# Substitutions in a minibinder against a cupin barrel protein

The target is Cupin 2 conserved barrel domain protein.

Target sequence: MFYKGEDEGYRQPLAGISQKTLVYGKESLLTEFRLSRGSHLPQHSHPQEQTGYMVSGRMLLSIGSEEFEAERGDSWCIPGGVEHGALILEDSVAVEIFSPIRTDYIP

Starting binder sequence: NNENSRRLSPAVRREFHRRQREGGKRYIRELQDELAAAGGDRALSAALRQRIAEQQGMLQAYMARPQQ

Computed backbone of the complex, before any changes:
């Protein structure tokens, strides 16, 4: 299945955090996050494995007991069940894949 | 490699975790304010109470980690 990029269809689960599921299949779901400078992603976890890629911007990323500064071109893997959170330092765009599918992210 | 060069300094790590703790507390306060404003909407109130309890548990676990 193919989808064109569009600026509509985003939801805002948290202040300054916009999210849109771009596409999903049987095993994985691809989502995009648009993240405003100064936004905070609270510490949380979920059973799905999450892999990410920083399209643009800059953020501090907590994965388990480790901390990283992520910027354009960087990637990460958050194993299922691992606590993570973030602090957005500049307006950012990241894409993330969840496997298995997060059914709460199916539009 | 780039992974090692991007690890945060101890001072930046401490400030990051301080901001994460404060951000977690602020988010819980925002959810509590939403619950207070929910009026008689029982489904919304139940969802907000569950979310608050989850976030309180996660924050407590985060704050209990050594060397934060």
């Amino acid at each position: 299945m193919f989808y064109k990029g569009e600026d509509e269809g985003y939801r805002q689960p948290l202040a300054g955090i916009s999210q849109k599921t771009l596409v999903y299949g049987k095993e994985s779901l691809l989502t995009e996050f648009r993240l405003s400078r100064g936004s905070h992603l609270p510490q949380h976890s979920h059973p799905q494995e999450q892999t990410g890629y920083m399209v643009s911007g800059r953020m501090l990323l907590s994965i388990g007991s480790e901390e990283f500064e992520a910027e354009r071109g960087d990637s990460w893997c958050i194993p299922g069940g691992v606590e993570h959170g973030a602090l957005i330092l500049e307006d950012s765009v990241a894409v993330e894949i969840f496997s298995p599918i997060r059914t709460d992210y199916i539009p | 490699n780039n992974e090692n060069s991007r690890r945060l300094s101890p001072a930046v790590r401490r400030e990051f975790h301080r901001r994460q703790r404060e951000g977690g507390k602020r988010y819980i306060r925002e959810l509590q304010d939403e619950l207070a404003a929910a009026g008689g909407d029982r489904a919304l109130s139940a969802a907000l109470r569950q979310r608050i309890a989850e976030q309180q548990g996660m924050l407590q676990a985060y704050m209990a980690r050594p060397q934060q």

Every structure here is a prediction, and every outcome is computed from those models rather than measured.

## 1. F16->E and Y62->T

Binder F16, in helix 1, rests against target L60, L61, S62, E67, A86 and L87, while binder Y62, in helix 2, touches target Q43. Replacing both is a large predicted loss, and the starting design remains the baseline.

The mutant cannot be placed reliably on the target. A carboxylate facing a leucine-rich surface is a plausible cause, but its effect cannot be separated from that of losing the tyrosine.

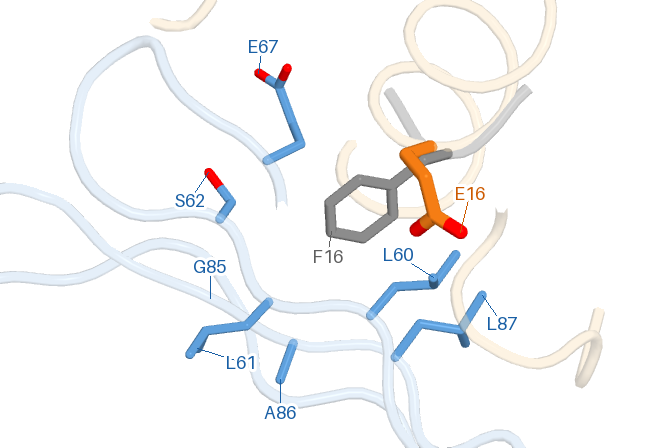
F16->E with the mutant overlaid on the earlier pose, showing the old side chain in gray, the new one in orange, and target residues including L60, S62, E67 and L87 in blue. Only one of the repeated predictions is pictured each time, with dashes for its possible hydrogen bonds; the discussion ignores those that don't recur across predictions.

## 2. Q20->M and P66->H

Binder Q20, in helix 1, hydrogen-bonds to target H40 and Q43. Binder P66, in the loop after helix 2, has no consistent partner. The mutant outperforms the baseline in silico by a wide margin, and both substitutions carry forward.

M20 lies against target H40, G85 and A86, while H66 touches target S65 and hydrogen-bonds to E67. Helix 2 also engages target Q43 more fully: binder Q55 hydrogen-bonds to its backbone, R65 hydrogen-bonds to it too, and M58 leans on it. Nonpolar packing by methionine, the histidine's polar link, or both may seat the binder better.

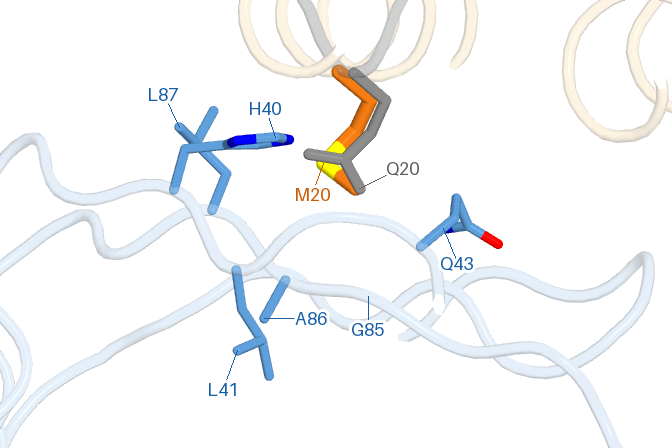
Q20->M beside target H40, L41, Q43, G85, A86 and L87.

## 3. R7->K and F16->L

Binder R7, in the N-terminal loop, forms a salt bridge with target E66, and binder F16 covers target L60, L61, S62, E67 and L87. The pair is predicted to be very harmful and is dropped.

No trustworthy bound arrangement emerges. Lysine keeps the charge and leucine stays hydrophobic, so side-chain shape may matter at one or both positions.

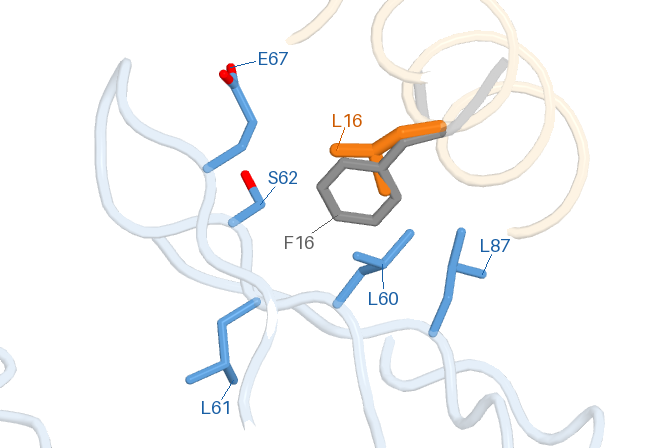
F16->L facing target L60, L61, S62, E67 and L87.

## 4. Y27->Q

Binder Y27, in helix 1, lies against target loop residues L14 and P42. The glutamine mutant is far inferior by the score, so the tyrosine stays.

Q27 reaches only target P42, and binder Q55, M58 and R65 all lose their contacts with target Q43. A broad ring probably suits the nonpolar leucine and proline better than a flexible amide does, and it may also help hold helix 2 in position.

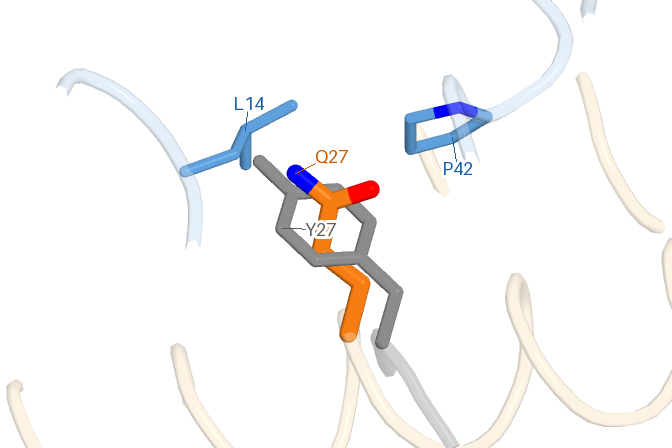
Y27->Q next to target L14 and P42.

## 5. R13->K and Q55->R

Binder R13, in helix 1, pairs with the charge of target E67. Binder Q55, in helix 2, hydrogen-bonds to the backbone of target Q43. Together the substitutions are expected to reduce affinity, and neither is kept.

K13 retains the salt bridge, R55 retains the backbone bond, and the backbone of binder M20 gains a hydrogen bond to target H40. However, binder M58 and R65 let go of target Q43, and binder H66 loses its bond to target E67. The cost may lie in these neighboring contacts, with either substitution responsible.

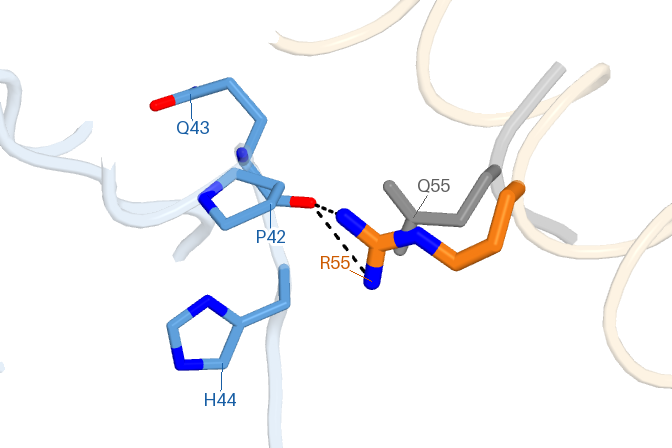
Q55->R alongside target P42, Q43 and H44.

## 6. R7->M and L8->S

In the binder's N-terminal loop, R7 makes a salt bridge to target E66 and L8 sits on target L60 and E67. This mutant underperforms in silico, leaving the baseline in place.

M7 takes over the contacts with target L60 and E67, while S8 finds no lasting partner. The salt bridge from binder R6 to target E71 disappears, as does the bond from binder H66 to target E67. The loop may be shifting to keep a nonpolar group on the target leucine, at the expense of polar links.

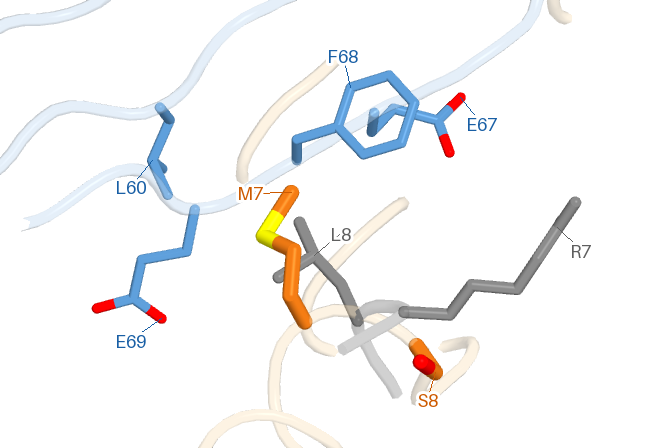
R7->M and L8->S near target L60, E67, F68 and E69, with the old binder overlaid on the new pose.

## 7. A61->R

Binder A61, in helix 2, only grazes target E83. Arginine here is predicted to be helpful and joins the baseline.

R61 forms a salt bridge with target E83. The likely reason for the gain is that a long, positive side chain can reach and complement an acidic loop residue to which a methyl group offers little.

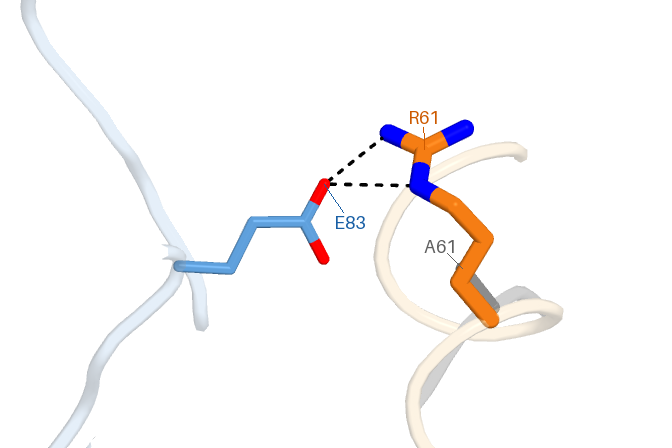
A61->R opposite target E83.

## 8. Y27->G

This substitution removes the binder ring that spans target L14 and P42. The result is a large predicted loss, and Y27 is retained.

G27 makes no persistent contact with the target. As with glutamine, leaving this nonpolar patch less covered is the probable cause. Glycine's flexibility may also destabilize helix 1.

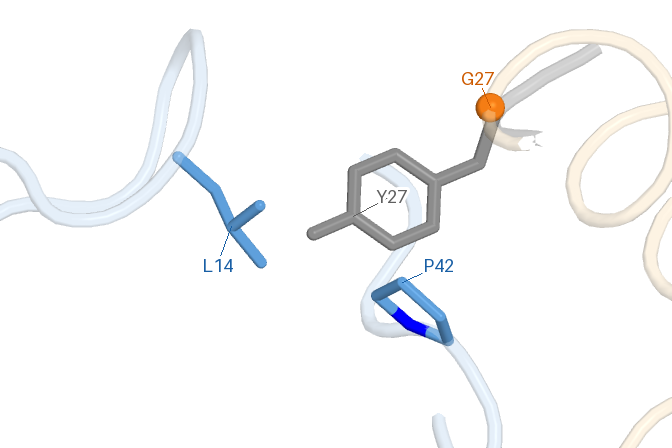
Y27->G with target L14 and P42.

## 9. M58->Y

Binder M58, in helix 2, contacts target Q43, H44 and E83. The tyrosine mutant is superior by the score and becomes the baseline.

Y58 keeps those partners and adds hydrogen bonds to the backbone and side chain of target S45. A flat, rigid ring plausibly fits this loop surface better than a flexible methionine. This mutant alone cannot show whether the new bonds contribute.

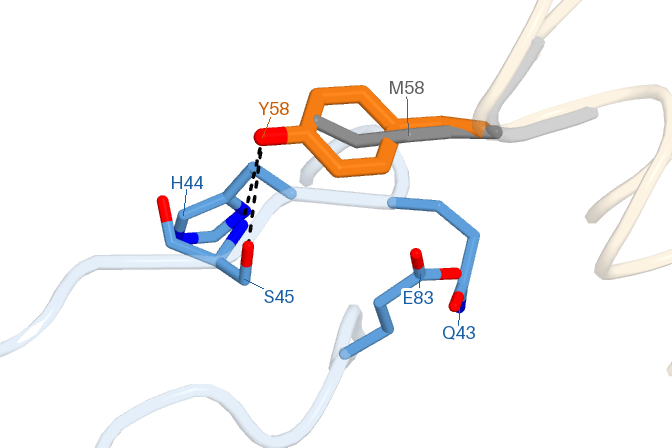
M58->Y among target Q43, H44, S45 and E83.

## 10. G23->A and Y58->R

Binder G23, in helix 1, hardly reaches target H40. Binder Y58 rests on target Q43, H44 and E83 and hydrogen-bonds to S45. The combination is expected to reduce affinity sharply and is discarded.

A23 touches target H40 and L87, and its backbone hydrogen-bonds to that histidine. R58 stays on target Q43 and H44 and forms a salt bridge with E83, but loses S45. Binder H66 gains a bond to the backbone of target G64. Meanwhile, binder L8 leaves target L60, binder F16 leaves target L87, and binder M20 trades target H40 for L87. The missing ring, the rearranged packing around helix 1, or both could outweigh the new polar contacts.

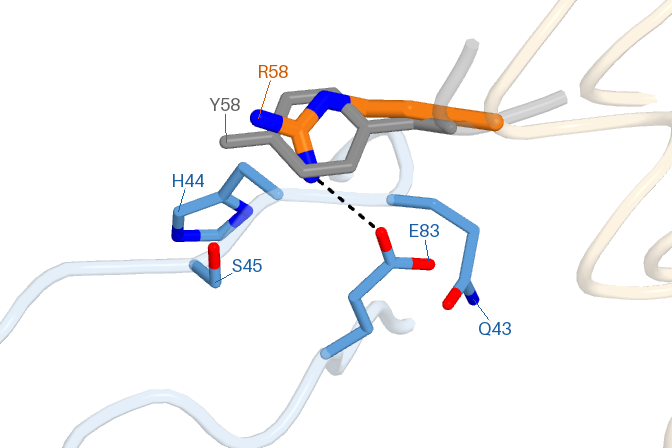
Y58->R with target Q43, H44, S45 and E83.

## 11. Y62->F

Binder Y62 leans on target Q43 from helix 2. Removing its hydroxyl is predicted to be harmless, but with no clear advantage the baseline keeps tyrosine.

F62 touches target Q43 as well, suggesting that the ring is enough for this contact.

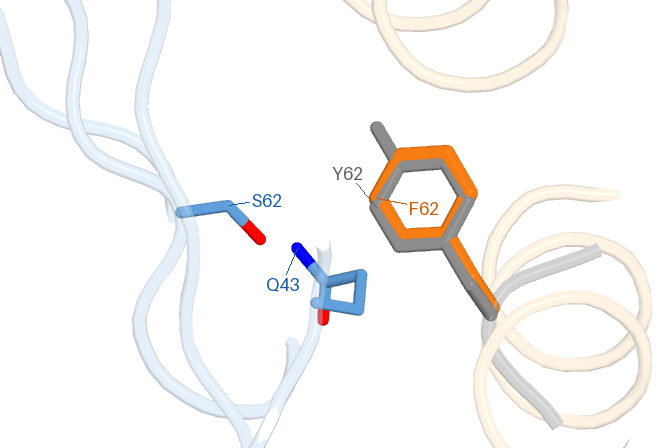
Y62->F near target Q43 and S62.

## 12. F16->L and H66->R

Binder F16 spans target L60, L61, S62, E67 and L87, while binder H66 touches target S65 and hydrogen-bonds to E67. The mutant is inferior by the score and is not carried forward.

L16 contacts only target L60. R66 stays on target S65, forms a salt bridge with E67, and hydrogen-bonds to S62 and the G64 backbone. Elsewhere, binder R65 meets target G64, binder M20 swaps target H40 for L87, and binder L8 loses target L60. Thinner packing on the strands may cost more than the arginine's network returns, although the two effects are entangled.

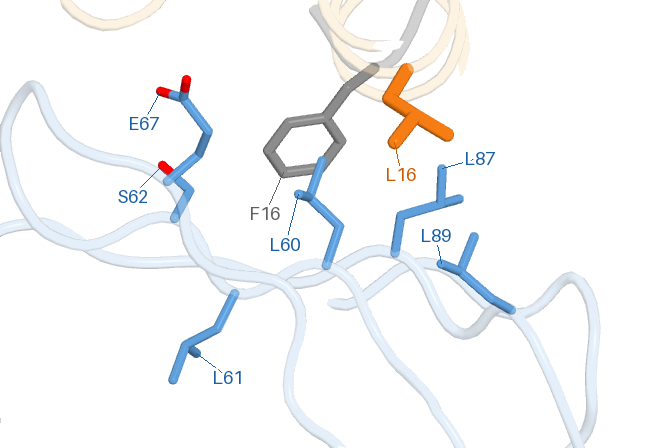
F16->L beside target L60, L61, S62, E67, L87 and L89.

## 13. R19->L

Binder R19, in helix 1, lies against target L87. Leucine performs about as well in silico, and the baseline is unchanged.

L19 keeps the same partner. The arginine probably contributes through the hydrocarbon part of its side chain, which leucine can replace without a charge.

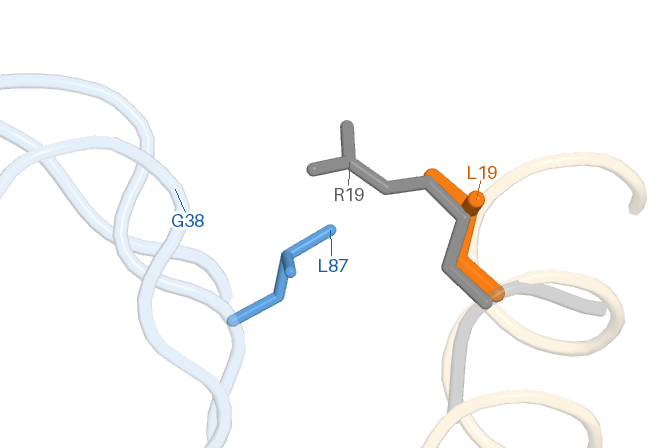
R19->L next to target G38 and L87.

## 14. G23->L

Binder G23 makes only glancing contact with target H40. Leucine is expected to leave affinity about the same, so glycine stays.

L23 settles against target H40 with no evident benefit. The position apparently has room for a side chain, which casts suspicion on Y58->R in mutant 10, although neither substitution from that pair is tested alone.

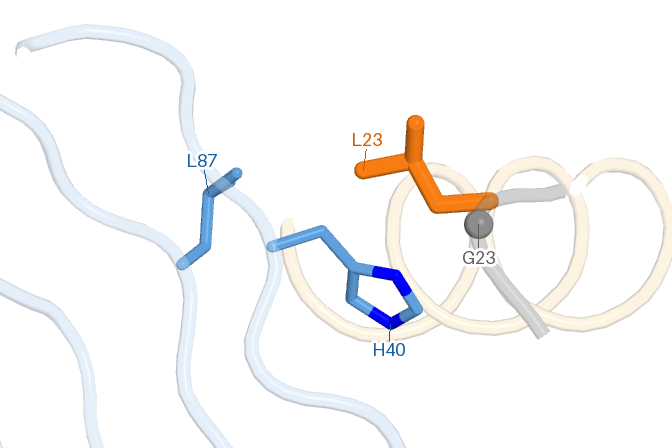
G23->L near target H40 and L87.

## 15. Y58->T

Binder Y58 covers target Q43, H44 and E83 and hydrogen-bonds to S45. Threonine is predicted to be harmful and is not adopted.

T58 touches only target Q43, and binder R61 no longer lies snugly against target E83. Threonine has a hydroxyl too, but it seems too short to span these loops.

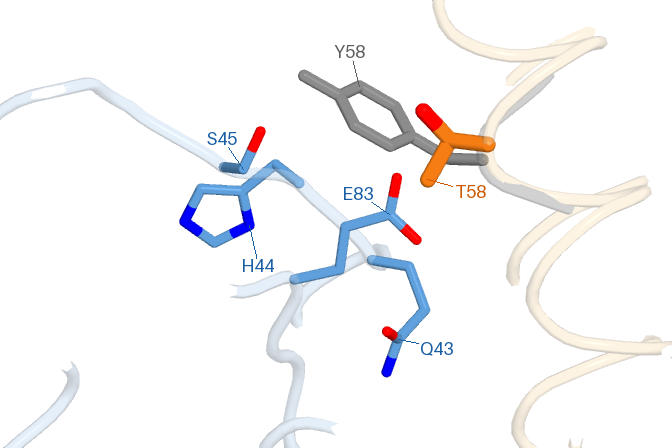
Y58->T facing target Q43, H44, S45 and E83.

## 16. Y58->F

This substitution keeps the binder ring that rests on target Q43, H44 and E83, and removes the hydroxyl that bonds to target S45. The mutant is about level with the baseline by the score, and Y58 remains.

F58 contacts all the same target residues without the hydrogen bonds. Together with the methionine and threonine results, this points to aromatic packing as the main contribution here.

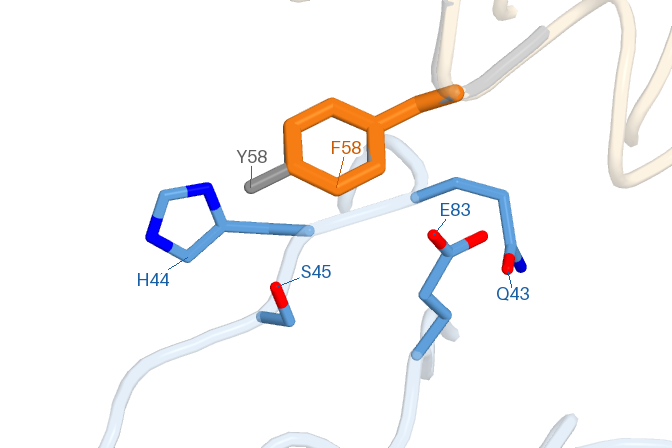
Y58->F among target Q43, H44, S45 and E83.

## 17. F16->L

Binder F16, which touches target L60, L61, S62, E67 and L87, now changes on its own. The outcome is a predicted loss, and the baseline keeps phenylalanine.

L16 holds on to target L60, E67 and L87 but misses L61 and S62, so the smaller side chain probably covers the strands less well. That fits mutant 12. The steeper drop in mutant 3 suggests that R7->K or the earlier baseline adds to the cost there.

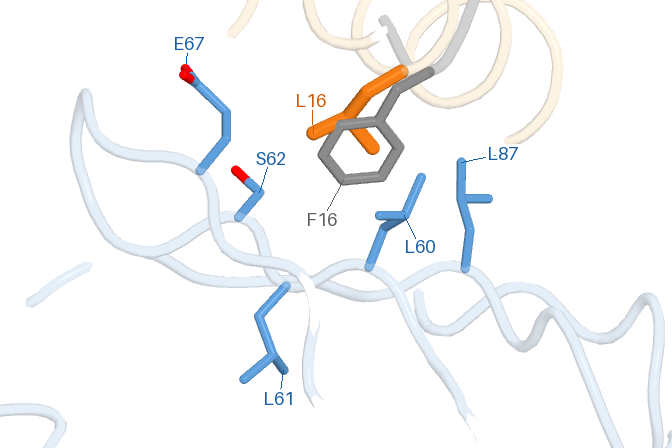
F16->L with target L60, L61, S62, E67 and L87.

## The best design and what the target favors

The best design carries Q20->M, M58->Y, A61->R and P66->H. It far outperforms the starting design in silico, and its interface is predicted with confidence.

Final binder sequence: NNENSRRLSPAVRREFHRRMREGGKRYIRELQDELAAAGGDRALSAALRQRIAEQQGYLQRYMARHQQ

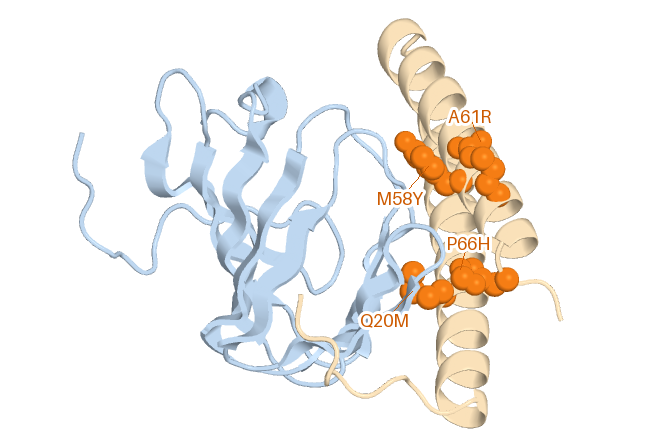
The whole final complex, with the target in pale blue, the binder in pale orange, and side chains that differ from the start as orange spheres.

The predictions favor aromatic rings at three binder positions: phenylalanine at 16 on the target strands around L60 and L87, tyrosine at 27 over target L14 and P42, and tyrosine or phenylalanine at 58 against target Q43, H44, S45 and E83. They also favor arginine at binder position 61 to pair with target E83. Binder M20 and H66 are favored as a pair, one packing by target H40 and the other hydrogen-bonding to target E67. The best design also keeps binder R13 and H17 as polar partners of that glutamate and binder L8 on target L60, though none of these is tested alone.

The models tolerate leucine at binder positions 19 and 23 and phenylalanine at 62. They disfavor smaller or non-aromatic replacements for the three main rings, as well as the paired substitutions at binder 7 and 8 and at 13 and 55. Added hydrogen bonds and salt bridges do not rescue the mutants that give up one of those rings, so the predictions favor securing ring coverage first and adding complementary charge around it.